# Shaping a nanobody against a cytidine deaminase helix

The surface this nanobody covers is mostly one face of a helix near the start of a cytidine deaminase from Chloroflexota, together with a neighbouring strand. The helix is positively charged at one end, nonpolar in the middle and polar at the other end.

Target sequence: MVQPNVIDERKLNALKVLASQSAQNAYAPYSRYKVGAAVLVEDGRIYGGCNIENAAYPSGICAERVAIFKAVEAGHRKIIALAVSTANGGSPCGACRQVMREFLDDDTPIFILNGVGELVEEMKFSDLLPRSFGPEDLQISA

Starting nanobody: QVQLVETGGGLVQPGGSLRLSCTASGFIDDVLFMTWYRQAPGKQRELVAVIFIEYDQINYTDSVRGRFTISRDNTKNMVYLQMNSLKPEDTAVYYCNVELSDSWGQGTQVTVSS

Predicted structure:
């Protein structure tokens, strides 16, 4: 089926607002770097997330993963769009890209936002993690 | 085309309260979210609060968290902003918006001073 528009403008605006405002819930006392994220799932619902730091730094969790895990816990397995908001418009970290690989397709749109929710860059997920290890690499043969 | 009317502003002493109302009219079926912004003299307009209608999720900017409450009337396209414990820093013109529309109302002035 031909899809002339993968995500409508109203849902994109909701993602932008949810991602940038979810950053206000961040627990980031060590870096003071607040990150927000939002994911859109197939039925039109959106889930927000914020980064949650830990005094043992490796135990912290990024905003993108919080948003994805909330969607997965709610029963969703496919994310059709993702937005991330940072003060400087930074890209998702590598660990978050691998988690995204599990639930996003290569052509899934990614929206990078600045701290006020303005679009800095739109890309496809495959631009973030090309030729990546994924579920199909564990399906060798029956 | 959405038309927005903000009311409820006024002059109030520090520590006081105001309740702002926003009426959105026009053909706006299935509104996804509504917002409150404010603009102080010499500053850019900033988002204060957002309510996502379908998911009942509310977010606030840090400076108002715990003092302001956004709410809505489910039977109408109306949104409210209850502002408690007002500070001089809250002085601004307050605007509502629907889904980041390019349409803006005239806003309502809130002035917090002795």
């Amino acid at each position: 089926m031909v899809q002339p528009n993968v995500i409508d403008e109203r849902k994109l605006n909701a993602l932008k607002v949810l991602a940038s405002q979810s950053a206000q819930n961040a627990y980031a006392p060590y870096s003071r770097y607040k990150v927000g994220a939002a994911v859109l799932v197939e039925d039109g619902r959106i889930y927000g997330g914020c980064n949650i730091e830990n005094a043992a730094y490796p135990s912290g969790i990024c905003a993108e993963r919080v948003a994805i895990f909330k969607a997965v816990e709610a029963g969703h397995r496919k994310i059709i769009a993702l937005a991330v908001s940072t003060a400087n418009g930074g890209s998702p970290c590598g660990a978050c890209r691998q988690v995204m690989r599990e639930f996003l397709d290569d052509d899934t749109p990614i929206f990078i936002l600045n701290g006020v929710g303005e679009l800095v860059e739109e890309m496809k997920f495959s631009d973030l993690l090309p030729r990546s290890f994924g579920p199909e690499d564990l399906q060798i043969s029956a | 085309q959405v038309q927005l009317v903000e009311t409820g502003g006024g002059l109030v002493q520090p520590g006081g309260s105001l309740r702002l109302s926003c009426t959105a009219s026009g053909f706006i079926d299935d509104v996804l979210f509504m917002t409150w912004y404010r603009q102080a003299p010499g500053k850019q307009r900033e988002l204060v609060a957002v309510i996502f209608i379908e998911y009942d999720q509310i977010n606030y900017t840090d400076s108002v968290r715990g003092r302001f409450t956004i709410s809505r009337d489910n039977t109408k396209n109306m949104v409210y902003l209850q502002m408690n414990s007002l500070k001089p820093e809250d002085t601004a013109v307050y605007y509502c918006n629907v889904e980041l529309s390019d349409s803006w109302g005239q806003g309502t002035q809130v002035t917090v001073s002795s």

Numbering runs sequentially along each chain and follows no antibody scheme. All structures and binding outcomes here are computational estimates, and none has been measured. Each step makes one or more replacements in the nanobody and is compared with the baseline, the best design up to that point.

## Step 1: D29Q

The nanobody's D29, in CDR1, only grazes the target's R10. With glutamine there, the predicted effect is neutral and the baseline stays. Q29 has no lasting contact with the target, so the lost negative charge probably contributed little.

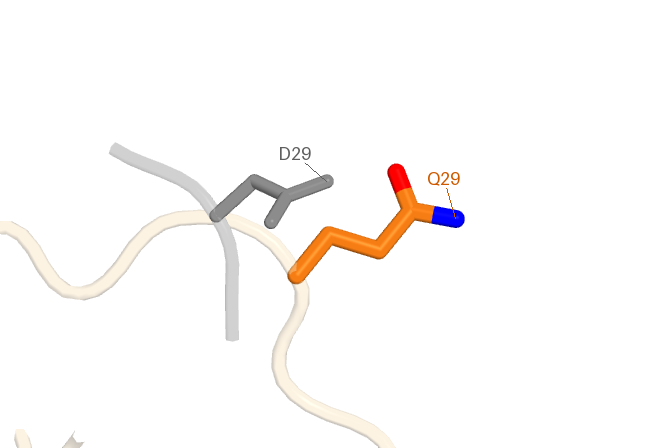
D29Q, with no target residue near enough to draw; close-ups show the old side chain in gray, the new one in orange and target residues in blue. Throughout, dashed lines are the polar contacts of just the one model drawn; a bond that most other predictions lack is treated as absent in the text.

## Step 2: L100P

L100, in CDR3, rests against the target's N13 and V17. Proline is predicted to impair binding severely, and the complex cannot be modelled with confidence. Proline restricts the backbone and lacks an amide hydrogen, so it may distort this short loop.

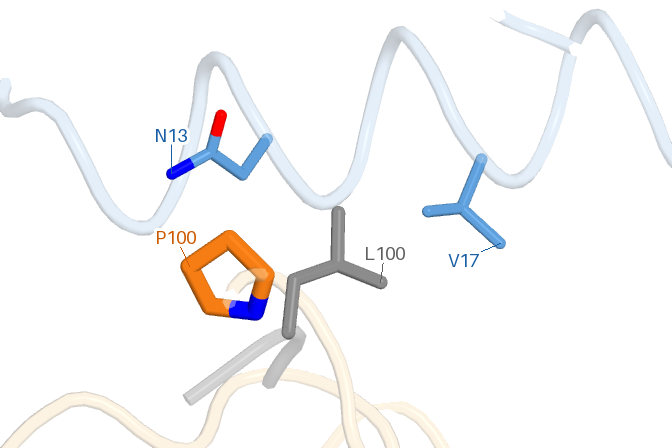
L100P beside the target's N13 and V17.

## Step 3: L32I + F33I + N59H

In CDR1, L32 lies against the target's R10 and K11, while F33 covers N13, A14 and V17. N59, in CDR2, touches the target's Q21. The modelled interaction gets much weaker, with no reliable binding arrangement. Adjacent isoleucines, branched close to the backbone, may fit the helix poorly, but this step cannot separate the replacements.

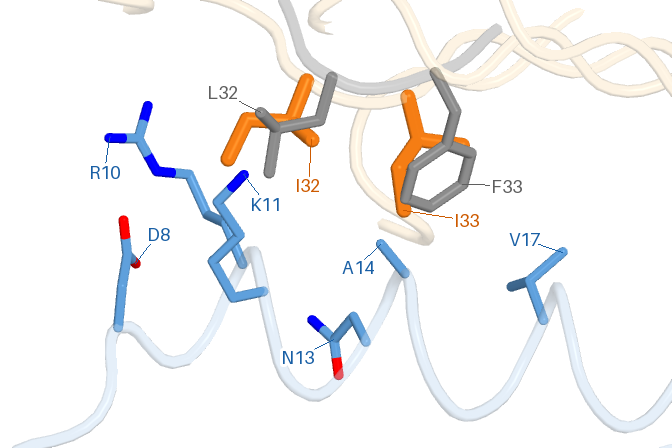
L32I and F33I with the target's R10, K11, N13, A14 and V17.

## Step 4: F33L

Here only F33 changes, giving up the ring that lies over the target's N13, A14 and V17. The predicted effect is strongly negative, and the nanobody's placement becomes uncertain. Leucine is also hydrophobic, which suggests that shape matters: alanine's small side chain leaves room on the helix that a broad, flat ring may fill better.

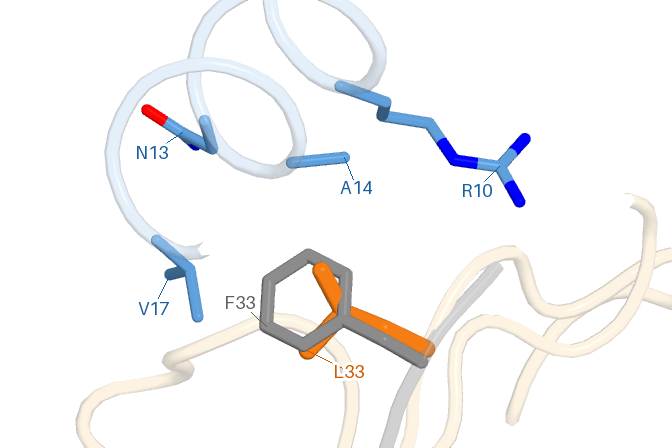
F33L near the target's R10, N13, A14 and V17.

## Step 5: N59H

N59, which touches the target's Q21, now becomes histidine on its own. Predicted binding is essentially unchanged, so the baseline stands. H59 keeps Q21 and also reaches the target's L18, without evident benefit. This tolerance points toward the CDR1 replacements as the likelier trouble in step 3.

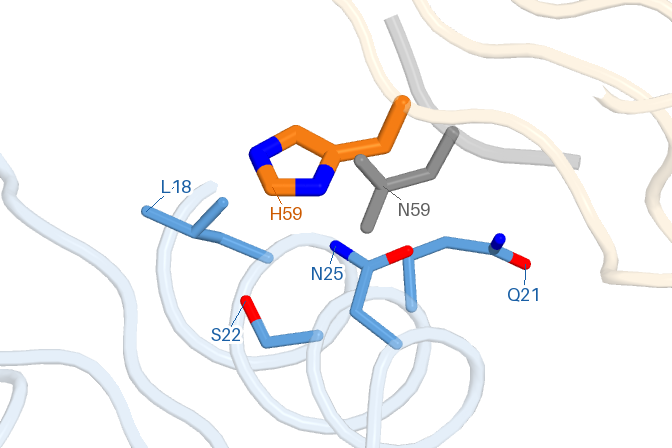
N59H facing the target's L18, Q21, S22 and N25.

## Step 6: V50E

V50, in CDR2, meets the target's V17 in a nonpolar contact. Glutamate makes the modelled interaction far weaker and leaves no trustworthy model of the complex. A likely reason is the cost of stripping water from a charged group to bury it against valine.

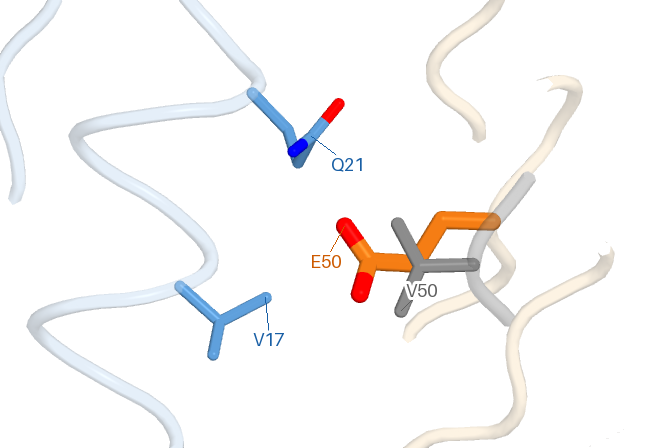
V50E next to the target's V17 and Q21.

## Step 7: F33L + E54Y + L100Q

F33 and L100 share the target's N13 and V17, and E54, in CDR2, forms a salt bridge with its K11. This combination is predicted to impair binding greatly, and no dependable arrangement emerges. F33L alone has a similar effect, so we learn little about the other replacements.

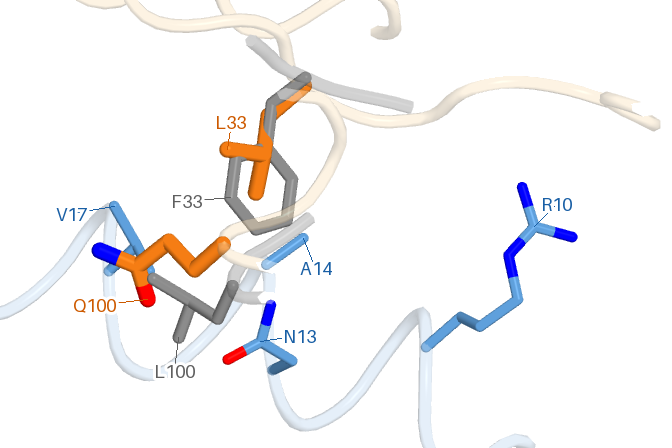
F33L and L100Q around the target's R10, N13, A14 and V17.

## Step 8: E99D

E99, in CDR3, pairs its negative charge with the target's R10. Shortening it to aspartate leaves the modelled interaction about as strong, and the baseline keeps glutamate.

D99 retains the salt bridge and also nestles against R10, which probably explains the tolerance. Elsewhere, the nanobody's D29 gains a backbone hydrogen bond to R10, while its R65 loses a hydrogen bond to N25 and its L100 slips off V17.

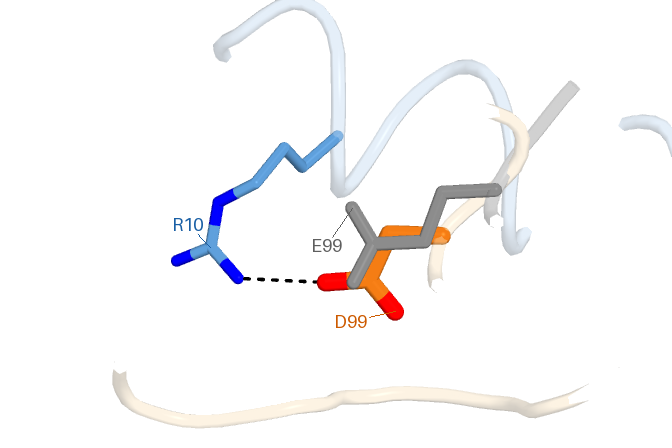
E99D with the target's R10.

## Step 9: D29F + L32A + L100F

D29 sits at the fringe of the target's R10, L32 leans on R10 and K11, and L100 touches N13 and V17. Together, the replacements have a large negative predicted effect, with no convincing placement on the target. Alanine may leave a gap, or a new ring may crowd its neighbours, but none is tested alone.

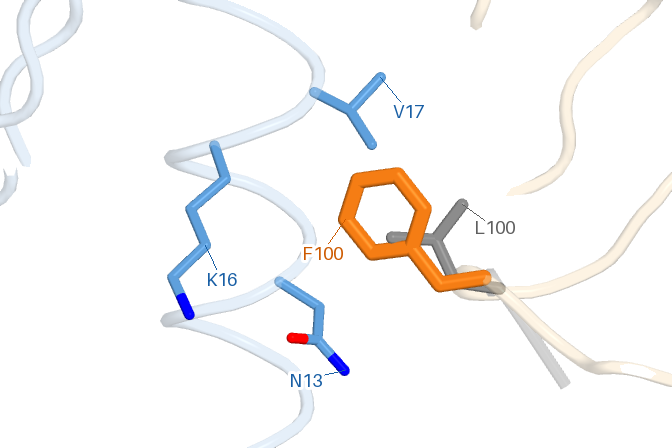
L100F by the target's N13, K16 and V17.

## Step 10: L100V

Valine shortens L100, the CDR3 contact with the target's N13 and V17. There is no appreciable change in predicted binding, and leucine stays in the baseline.

V100 touches only N13. The nanobody's V50 also loses V17, while its Q57 picks up the target's L18. A smaller nonpolar residue seems acceptable here, consistent with proline's problem being one of backbone geometry.

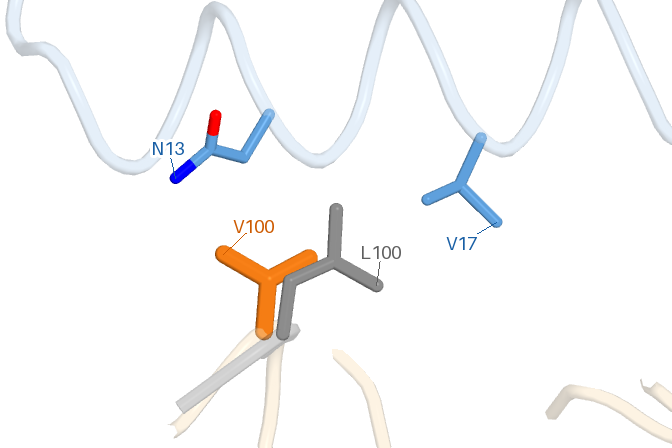
L100V alongside the target's N13 and V17.

## Step 11: L32Y

L32 lies against the target's R10 and K11. Tyrosine is predicted to improve binding, and this design becomes the baseline.

Y32 keeps those contacts and extends to A14. Its ring plausibly offers more surface to the long arginine and lysine side chains, while its hydroxyl suits a partly exposed site. The nanobody's Y55, Q57 and L100 also gain contact with the target's D43, R45 and K16, respectively, although the R65 hydrogen bond to N25 disappears.

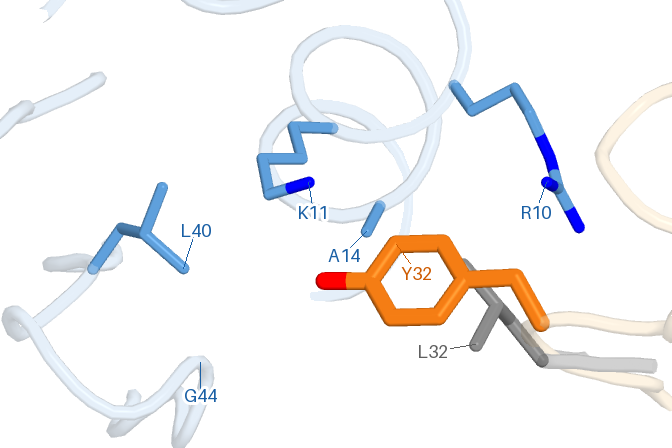
L32Y among the target's R10, K11, A14, L40 and G44.

## Step 12: D30W + F52W + E99T

In the new baseline, D30's backbone hydrogen-bonds to the target's R10, and F52, in CDR2, touches A14 and I46. E99 has its salt bridge to R10 and a hydrogen bond from its backbone to N13.

The modelled interaction weakens sharply, and the binding geometry is no longer reliable. Removing acidic residues near R10 could be responsible, as could fitting tryptophan between the helix and strand.

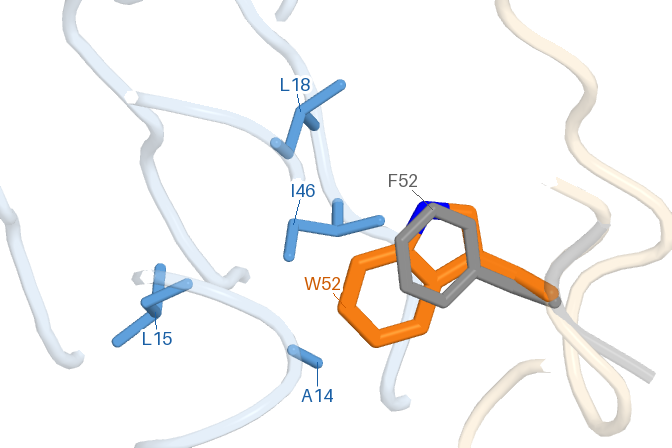
F52W laid onto the earlier design's pose, with the target's A14, L15, L18 and I46.

## Step 13: D30N + F33L + V50I

D30 holds the target's R10 through its backbone, F33 spans N13, A14 and V17, and V50 also meets V17. The predicted effect is heavily negative, with no credible model of the complex. Losing the F33 ring may be enough to explain it, so the other replacements remain unjudged.

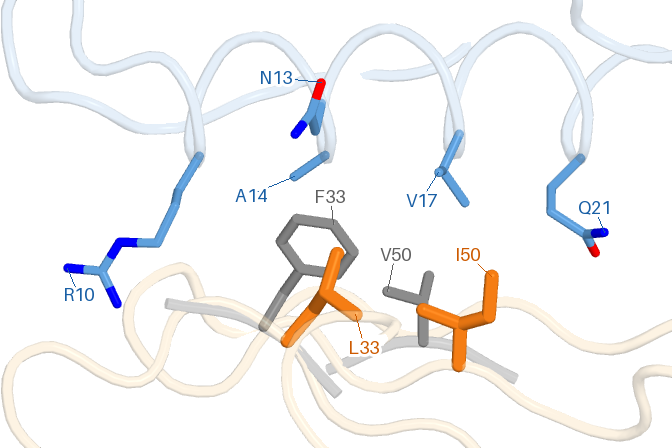
F33L and V50I with the target's R10, N13, A14, V17 and Q21.

## Step 14: Y32W + F33H + L100R

Y32 contacts the target's R10, K11 and A14; F33 covers N13, A14 and V17; and L100 reaches N13, K16 and V17. These replacements are predicted to impair binding badly, leaving the nanobody's position unresolved. Tryptophan adds bulk, histidine is more polar than phenylalanine, and arginine brings positive charge near K16. Any of these could contribute.

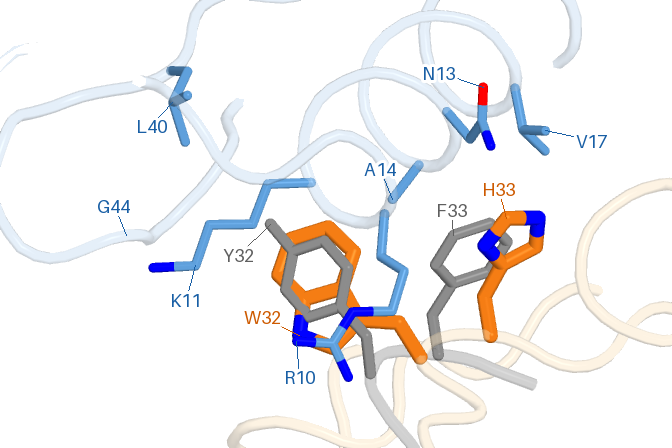
Y32W and F33H near the target's R10, K11, N13, A14 and V17.

## Step 15: F33L

F33, still over the target's N13, A14 and V17, is replaced alone again, now with Y32 beside it. The modelled interaction gets much weaker and yields no dependable arrangement. The neighbouring tyrosine apparently cannot make up for the missing ring.

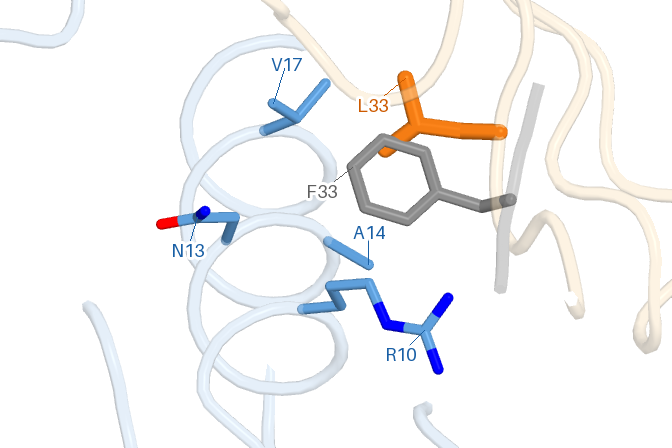
F33L against the target's R10, N13, A14 and V17.

## Step 16: V50T + F52I + N59Q

These replacements all fall in CDR2. V50 touches the target's V17, F52 meets A14 and I46, and N59 now lies against L18 and Q21. The predicted effect is positive, and all three join Y32 in the baseline.

T50 touches V17 and L18 and hydrogen-bonds to Q21. Unlike glutamate, threonine is uncharged and keeps valine's shape, which probably suits this border between nonpolar and polar surface. I52 sits against L18 and I46. The longer Q59 keeps its predecessor's contacts and hydrogen-bonds to S22, to L18's backbone and, through its own backbone, to Q21.

In the framework, L47 reaches the target's Q24 and T61 hydrogen-bonds to Q21, while CDR2's Y55 trades contact with D43 for G44. The richer polar network is a plausible explanation, but no single replacement can take the credit.

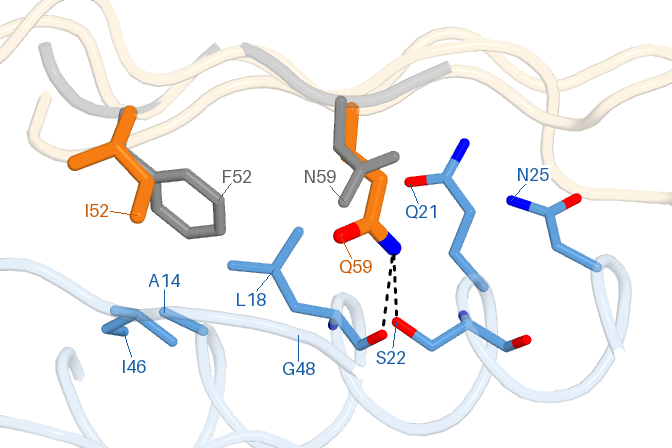
F52I and N59Q with the target's A14, L18, Q21, S22, N25 and I46.

## Step 17: F33Q + I52V + L100S

F33 covers the target's N13, A14 and V17, I52 bridges L18 and I46, and L100 touches N13, K16 and V17. Predicted binding is greatly impaired, and the complex cannot be placed reliably. Each replacement removes nonpolar surface, so the centre of the interface may be left poorly covered.

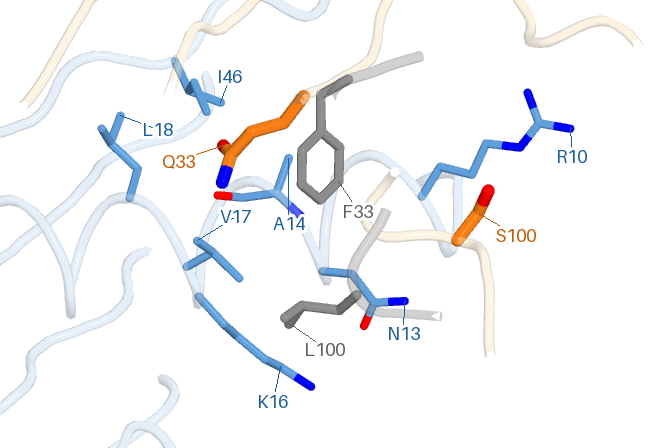
F33Q and L100S around the target's N13, A14, K16 and V17.

## Step 18: F33D

Aspartate replaces the F33 ring over the target's N13, A14 and V17. The modelled interaction becomes far weaker, and the baseline is retained.

D33 only brushes R10 and A14. The nanobody's I52 gains contact with A14, but its T61 loses the hydrogen bond to Q21. Even with arginine nearby, a small charged group seems a poor substitute for a broad nonpolar ring.

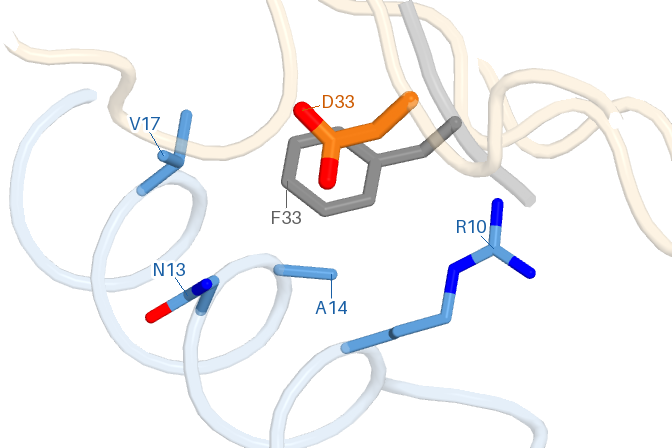
F33D beside the target's R10, N13, A14 and V17.

## What this target wants from a binder

The best design comes from step 16 and carries L32Y + V50T + F52I + N59Q. It is predicted to bind far better than the starting nanobody, though confidence in its modelled interface is only moderate.

Final nanobody: QVQLVETGGGLVQPGGSLRLSCTASGFIDDVYFMTWYRQAPGKQRELVATIIIEYDQIQYTDSVRGRFTISRDNTKNMVYLQMNSLKPEDTAVYYCNVELSDSWGQGTQVTVSS

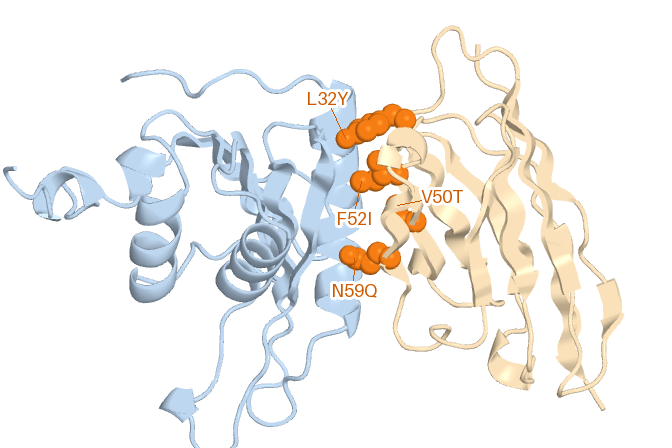
The final complex, with the target in pale blue, the nanobody in pale orange and side chains that differ from the start as orange spheres.

At the helix's charged end, the predictions favor tyrosine at nanobody position 32, against the target's R10 and K11. R10 also meets the backbone of the nanobody's D30 and an acid at position 99, where glutamate and aspartate fare similarly.

In the middle, they favor keeping F33 over the target's N13, A14 and V17. Every design that replaces it fares far worse, including those with leucine or aspartate as the only change. Position 100 accepts a modest nonpolar side chain, either leucine or valine.

Toward the polar end and the strand, the favored combination is T50, I52 and Q59. It pairs nonpolar contact on the target's V17, L18 and I46 with uncharged hydrogen-bonding groups for Q21 and S22. In the final model, the nanobody's Y55 and Q57 hydrogen-bond to the target's backbone at D43 and I46, and its framework lines the helix from S20 to N25.

The predictions argue against losing the phenylalanine at 33, placing a negative charge at 50 beside the target's V17, or putting proline at 100.